The target is a DUF1871 domain-containing protein from Bacillaceae.

Target sequence: MDKTVKLNIELGGILREWDPFAVGSDFYDTESADAIYAVHQLDDADQLAARIKEIYEFSFDAELSFENCRPIAVRLLQVKHHSACEL

Starting nanobody (VHH), numbered sequentially along the chain: QVQLVESGGGLVQPGGSLRLSCAASGFTLSSYLMGWFRQDPGKEREFVAALSGSGGRTAYADSVKGRFTISRDNAKNTLYLQMNNPKPEDTAVYYCARITASYGGSRPDESHYWGQGTQVTVSS

The two are predicted to dock like this:
Amino acid sequence: MDKTVKLNIELGGILREWDPFAVGSDFYDTESADAIYAVHQLDDADQLAARIKEIYEFSFDAELSFENCRPIAVRLLQVKHHSACEL
Amino acid sequence: QVQLVESGGGLVQPGGSLRLSCAASGFTLSSYLMGWFRQDPGKEREFVAALSGSGGRTAYADSVKGRFTISRDNAKNTLYLQMNNPKPEDTAVYYCARITASYGGSRPDESHYWGQGTQVTVSS
Repeated sequence: MDKTVKLNIELGGILREWDPFAVGSDFYDTESADAIYAVHQLDDADQLAARIKEIYEFSFDAELSFENCRPIAVRLLQVKHHSACEL
Repeated sequence: QVQLVESGGGLVQPGGSLRLSCAASGFTLSSYLMGWFRQDPGKEREFVAALSGSGGRTAYADSVKGRFTISRDNAKNTLYLQMNNPKPEDTAVYYCARITASYGGSRPDESHYWGQGTQVTVSS
């Protein structure tokens, strides 16, 4: 399996567990894809958290605090950085 | 001031139908993620259904899929839950919510704006 595909599967698994609005994790498939793209573009946890906040708020017309986004951003970057170390 | 007022609850027979209403004031309902939740005494609130502000997305709890439908009437600024083929396990207080994930609590649902609730009782 291509290493980028493996990474995206792991990132998608993490985002599928995340239900910030308490409405069921199946609600977020499009936003998860956009968040994965952002993980590939950003290495800073605060910048990634801000981008995730923008993605989800725009899609749902709902408030999503930075404080809710930062832990998921840190976790996603940890997975990305571990993948890079295996290369 | 955000207000949500539920109505339409009551006693219903299994296999019948009931429509809940949620009148919203202080905001335009179609600009926000809205939902229905339900709660038995002593238990946590359980997600039932959600409708995005744009109207393009819906979500349902597995236990109600195919039986309940969320909708809204923008002219009346009112959210609905159509409850078809209700079962005794659907007995609960039903709450309308404007759904948010703002910081301020240890539980995700503590950020939501809630109505007072309306009781639905499905006879056994």

All structures and binding outcomes here come from computation, and none has been measured.

The first variant puts S31N, L33K and A101V into the template, the best design so far, initially the starting nanobody. In CDR1, S31 grazes target D61, and L33 rests against target F21, F27 and A62. In CDR3, A101 contacts target F21 and L64, and its backbone hydrogen-bonds to target E63, S65 and N68. With these substitutions in place, the binder is predicted to underperform the template by far. No reliable pose emerges. A charge among aromatic rings or a branched residue in a tight spot could each be responsible. The template stays.

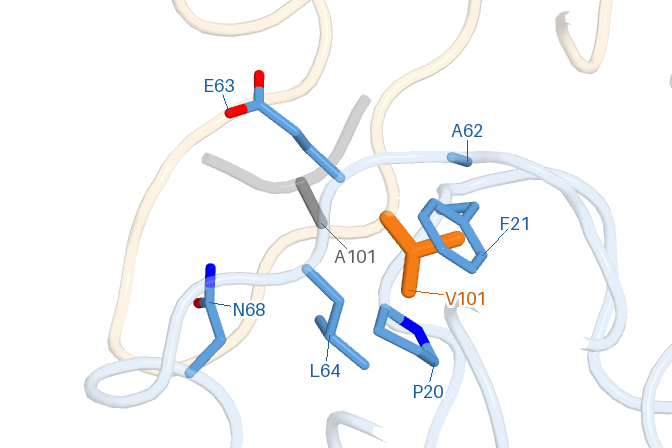
A101V near target F21, L64 and N68, overlaid on the earlier pose, with the old side chain gray, the new one orange and the target blue. In every panel, a dashed line is a polar contact in that particular model; a bond that most other predictions lack is treated as absent in the text.

S31R and L33I revisit the two CDR1 positions, one skimming target D61 and the other lying on target F21, F27 and A62. Binding-wise, the variant is predicted to be impaired, and it is dropped. Its placement is uncertain. Isoleucine keeps the hydrophobicity but branches nearer the backbone, so shape may matter, although the arginine could also be at fault.

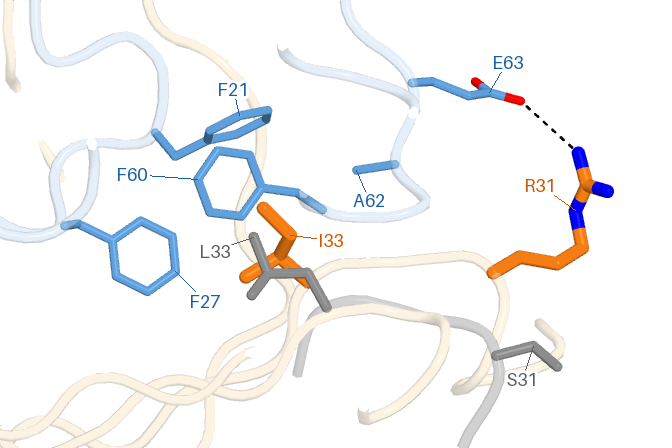
L33I and S31R with target F21, F27, F60 and A62.

A101S alone adds a hydroxyl to the alanine that sits against target F21 and L64. It makes modelled binding weaker, so alanine stays. Serine hydrogen-bonds to target E63, S65 and N68 and still contacts L64, but loses the F21 packing and the backbone pairing with S65. This site seems to suit a small, nonpolar side chain.

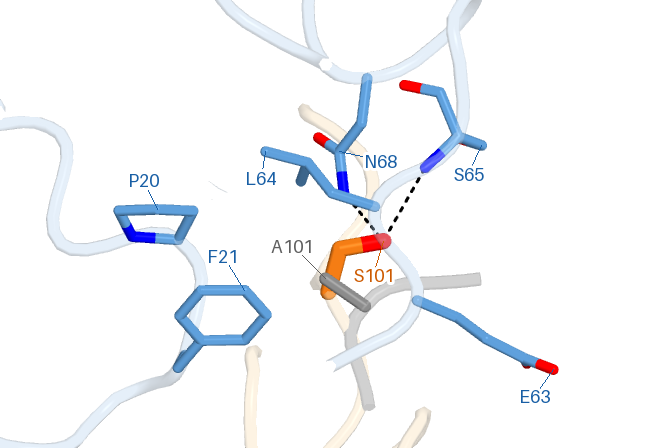
A101S with target F21, L64, S65 and N68.

Next come L33W, S54K and S102G. L33 occupies the target's aromatic patch, S54 in CDR2 brushes target D61, and S102 in CDR3 lightly touches target E63, S65 and N68. Together they are predicted to render the binder far less potent than the template at binding the target, and are discarded. The model finds no dependable pose. Tryptophan may be too bulky for the leucine's place, but its effect is not isolated.

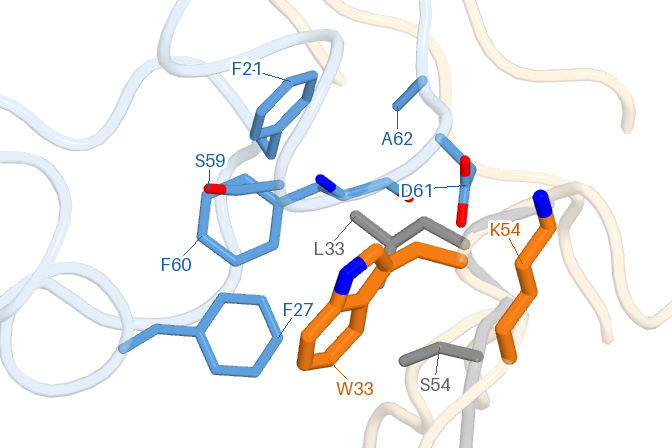
L33W and S54K near target F21, F27, F60 and D61, overlaid on the earlier pose.

T100S removes a methyl group from a CDR3 residue that only skims target F21 and E63. The variant is expected to bind about as well as the template, which is retained. Serine makes the same faint contacts, suggesting that the methyl contributes little.

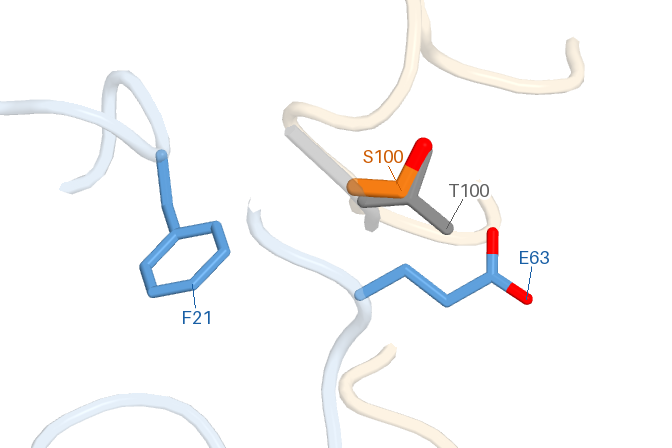
T100S beside target F21 and E63.

G55S gives a side chain to a CDR2 glycine with no lasting target contact. The change is predicted to help binding, and the variant becomes the template. S55 only grazes target S59 and D61, but binder S54 gains a hydrogen bond to D61, while binder H112 loses its bond to the target F21 backbone. The benefit may be indirect, with serine steadying the loop beside the aspartate.

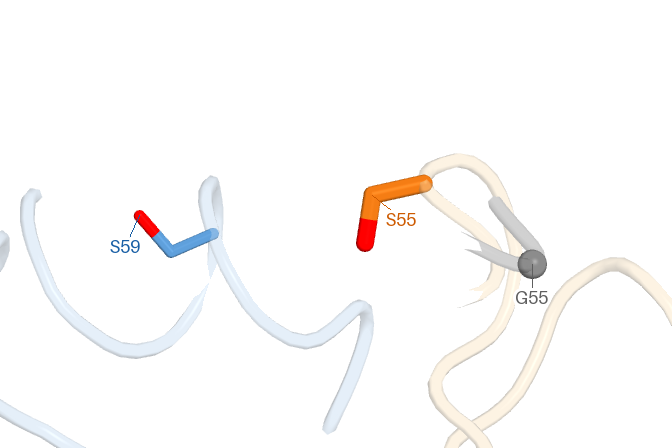
G55S near target S59, with the old binder overlaid on the new pose.

R57S, T100V and Y103D are tried together. R57 in CDR2 forms a salt bridge with target E31, hydrogen-bonds to the target F27 backbone and leans on target F60. T100 now contacts target E63, and Y103 lies against target N68, its backbone bonded to target S65. With these in place, the binder is expected to fall far short of the template, and is dropped. S57 loses touch with the target, V100 and D103 make only glancing contacts, and binder D62 ends up near the like-charged target D26. Losing the arginine's anchorage is a plausible main cause, though not separately tested.

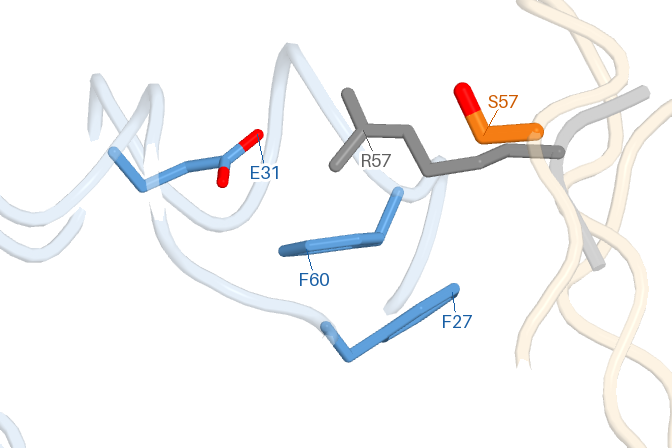
R57S with target F27, E31 and F60.

L33I returns alongside A50P. L33 contacts target F21, F27 and A62 and now pairs its backbone with target D61, while A50 in CDR2 touches target V23. Binding-wise, the variant is severely impaired in the prediction, and the template stands. No trustworthy pose results. Proline could distort the strand leading into the CDR2 loop, adding to any misfit of isoleucine.

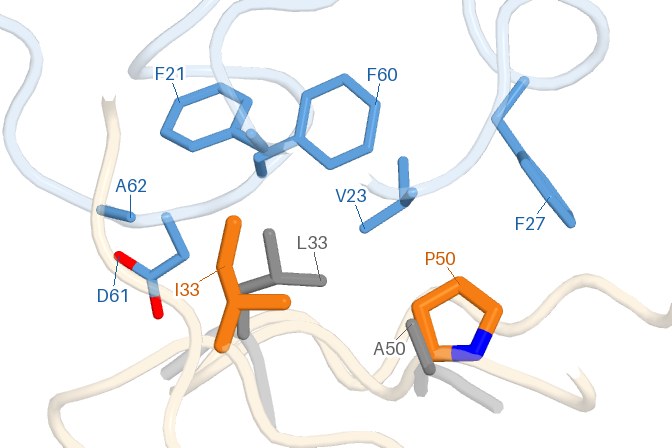
L33I and A50P with target F21, V23, F27 and F60.

S52T and G104P alter a CDR2 serine that brushes target F60 and a CDR3 glycine with no persistent contact. The pair makes predicted binding stronger and enters the template. T52 packs against target F27 and P104 against target E67. Binder L33 gains contact with target F60 as binder R57 gives it up, and binder I99 touches target V23. The extra methyl may fill space beside the rings and proline may stiffen CDR3, but their shares are unknown.

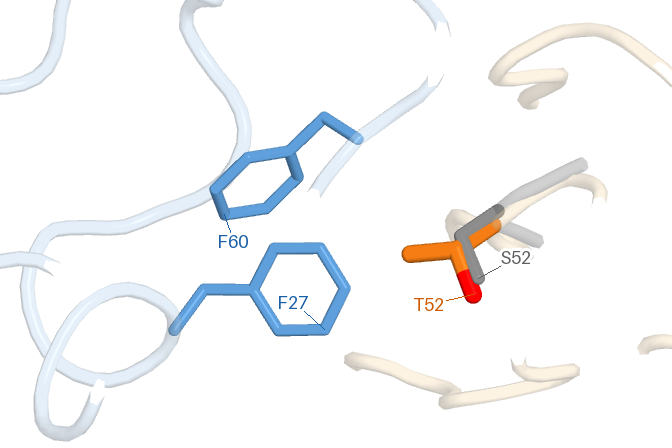
S52T beside target F27 and F60.

S54D and A59Y both fall in CDR2, where S54 hydrogen-bonds to target D61 through side chain and backbone, and A59 rests on target F27. They are predicted to render the binder much less potent at binding the target, and are not kept. D54 scarcely reaches D61, as might be expected of like charges. Y59 finds target F60 and the target S59 backbone, but binder T52 leaves F27, the R57 salt bridge breaks, and binder A101 loses its pairing with target E63. The large ring may be displacing the binder.

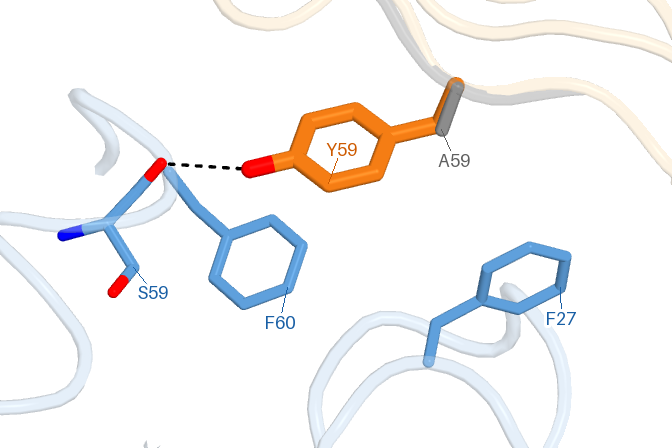
A59Y with target F27, S59 and F60, with the old binder overlaid on the new pose.

S54R and S102K place positive charges where S54 bonds to target D61 and S102 contacts target E63. The variant is predicted to bind more avidly than the template, and replaces it. R54 keeps the backbone bond to D61, adds a salt bridge to it, and reaches target F58 with both packing and a hydrogen bond to its backbone. K102 lies against E63 without a salt bridge, and binder R57 gains a hydrogen bond to target S59. Both charges suit this acidic stretch, though the new contacts point mainly to the arginine.

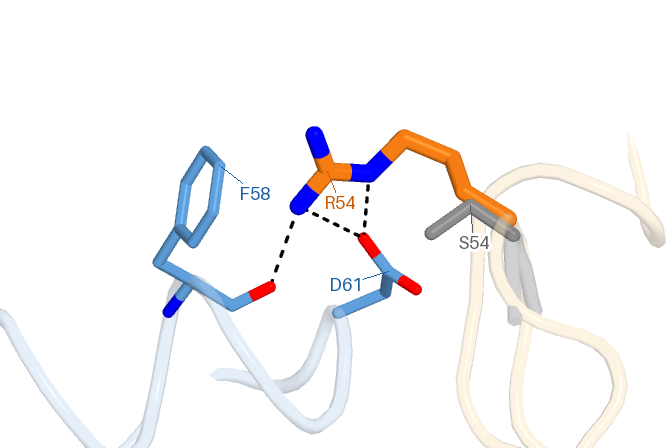
S54R with target F58 and D61.

Y32N, S106G and H112F affect the margins: Y32 in CDR1 grazes target D61, and in CDR3, S106 has no stable contact while H112 skims target F21. The combined change helps modelled binding and is carried forward. N32 still only brushes D61, G106 stays clear of the target, and F112 lightly touches target F21 and A22. These contacts do not explain the gain.

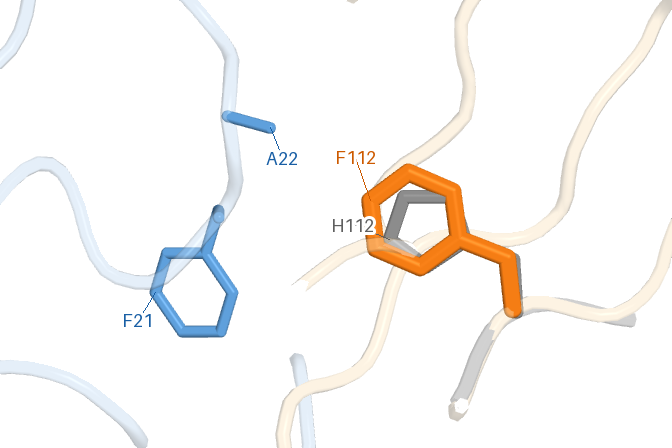
H112F near target F21 and A22.

L33G removes the side chain that now nestles against target F21, F60 and A62. With L33G in place, the binder is predicted to underperform the template by a wide margin, so leucine remains. Glycine pairs its backbone with target F60 and D61, but the packing disappears, and binder R54 loses its hold on target F58. This single substitution suggests that backbone bonds cannot make up for an unfilled hydrophobic patch.

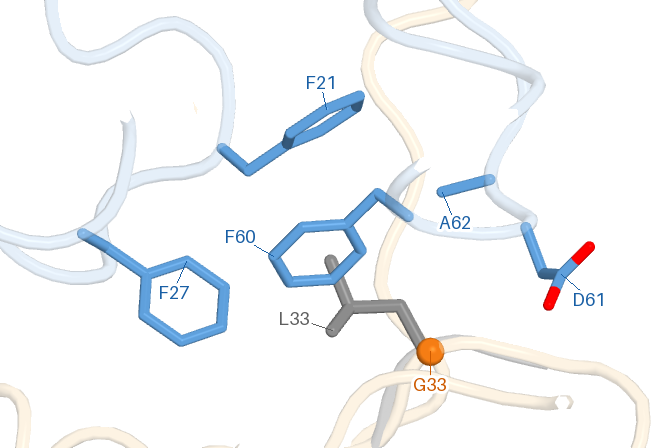
L33G with target F21, F27, F60, D61 and A62.

N32G, G53S and T58P come next. N32 brushes target D61, G53 in CDR2 bonds to it through the backbone, and T58 grazes target F27. Binding-wise, the variant is computed to be heavily impaired, and is set aside. G32 and S53 both hydrogen-bond to D61, and P58 still skims F27. However, binder L33 and R54 lose their backbone bonds to D61, as does binder Y103 to target N68. Changing glycine and proline positions may reshape the loops enough to upset this network.

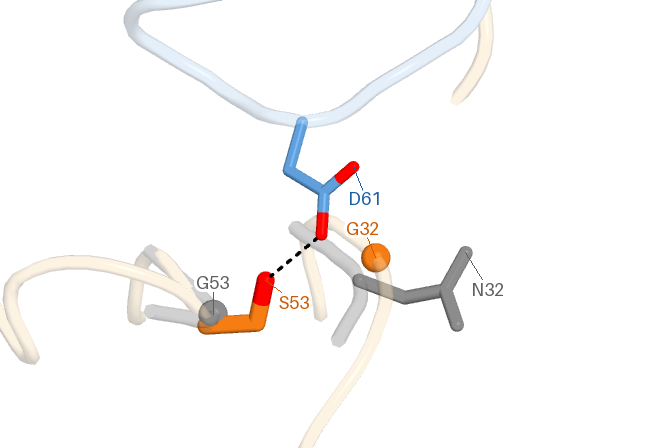
N32G and G53S around target D61.

L29I is paired with T100S. L29 in CDR1 has no regular target contact, and T100 lightly touches target F21 and E63. The pair makes predicted binding essentially no different, and the template is unchanged. I29 stays off the interface and S100 settles against E63, so these conservative swaps apparently disturb little.

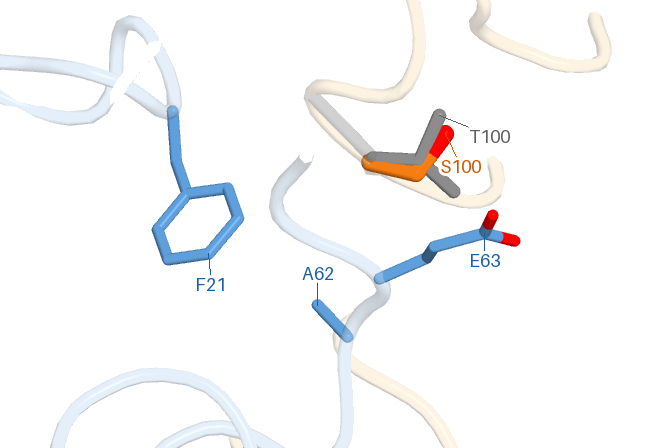
T100S with target F21, A62 and E63.

T100S is then combined with S111N in CDR3, where T100 skims target F21 and E63 and S111 makes no lasting contact. They are expected to leave the binder about as potent as the template at binding the target, and are not adopted. Both positions remain peripheral. Binder G105 gains a backbone hydrogen bond to target N68, without evident benefit.

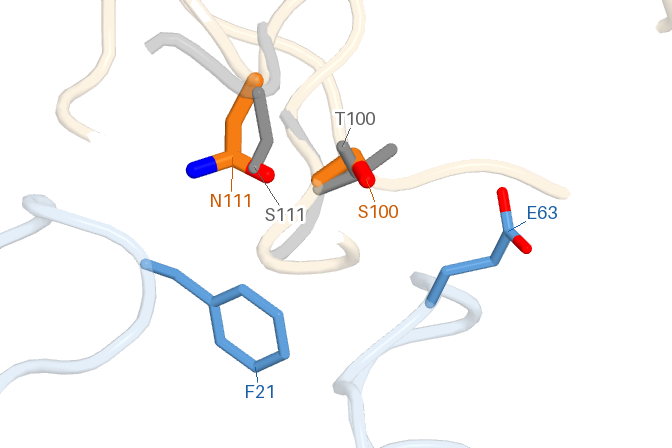
T100S and S111N, with target F21 and E63.

R54K, K102Y and P108G replace the arginine engaging target F58 and D61, the lysine against target E63, and a CDR3 proline that grazes target D19, P20 and A22. The variant is predicted to bind less avidly than the template, which stays. K54 preserves the D61 salt bridge but loses F58. Y102 hydrogen-bonds to target E63 and S65, and G108 loses contact. Arginine may offer more than charge here, although the lost charge at 102 or a looser CDR3 could also contribute.

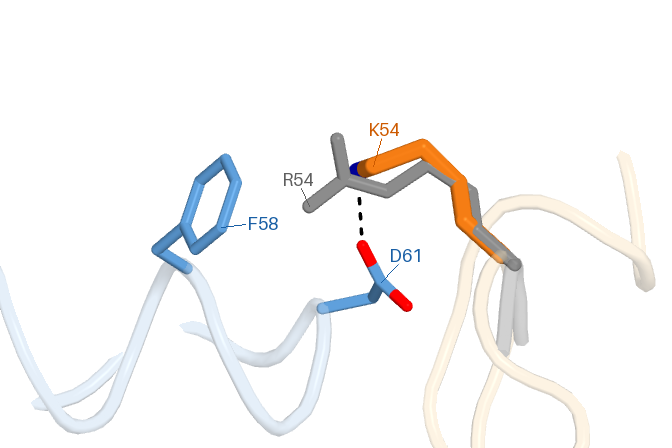
R54K with target F58 and D61.

T100S is tested alone on this template, where threonine still only brushes target F21 and E63. The change is neutral for predicted binding, and threonine is kept. Serine packs against E63, but the position again seems indifferent to the methyl group.

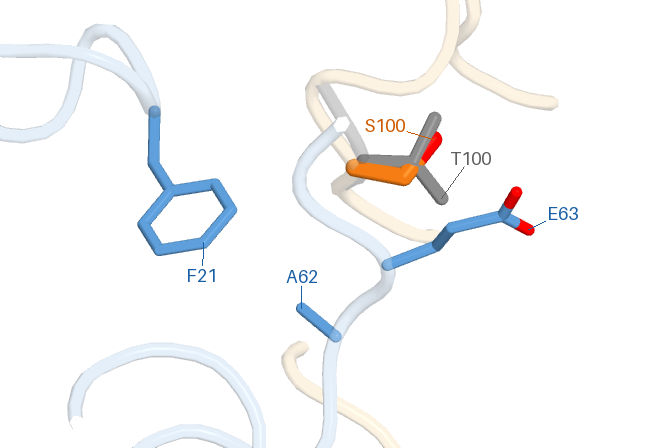
T100S near target F21, A62 and E63.

The best design overall carries Y32N, S52T, S54R, G55S, S102K, G104P, S106G and H112F. It is predicted to bind far better than the starting nanobody, with a confidently modelled interface.

Final sequence: QVQLVESGGGLVQPGGSLRLSCAASGFTLSSNLMGWFRQDPGKEREFVAALTGRSGRTAYADSVKGRFTISRDNAKNTLYLQMNNPKPEDTAVYYCARITAKYPGGRPDESFYWGQGTQVTVSS

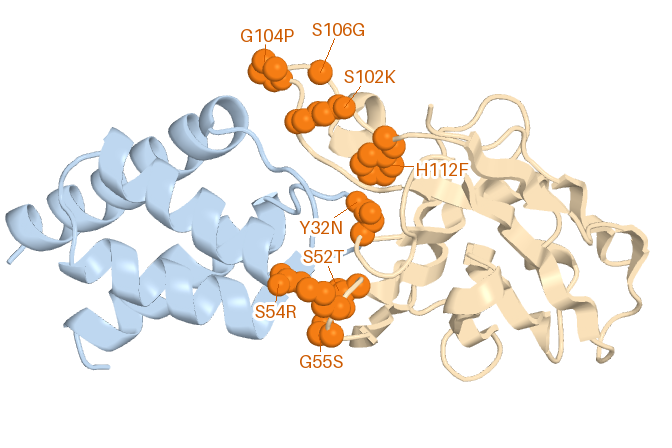
The final complex, with the target pale blue, the binder pale orange and side chains that differ from the start as orange spheres.

The predictions favor a binder that covers the target's hydrophobic patch of F21, V23, F27 and F60 with closely fitting side chains. Binder L33 is central, supported by F47, A50, T52, A59 and I99. Around the patch, they favor arginine at binder 54 for target D61 and F58, and at 57 for target E31 and S59. Backbone hydrogen bonds complete the interface, from binder L33, G53 and R54 to target D61, and from CDR3 to target E63, S65 and N68. Alanine suits binder 101, and serine at 55 helps, probably indirectly. K102 and P104 fit beside target E63 and E67, though neither is tested alone, and position 100 accepts threonine or serine.

The predictions argue against removing the leucine side chain at binder 33 or making 101 polar. On evidence from combined substitutions only, they also disfavor other replacements at 33, acidic residues at 54 or 103, a bulky ring at 59, loss of either arginine, and proline at 50 or 58.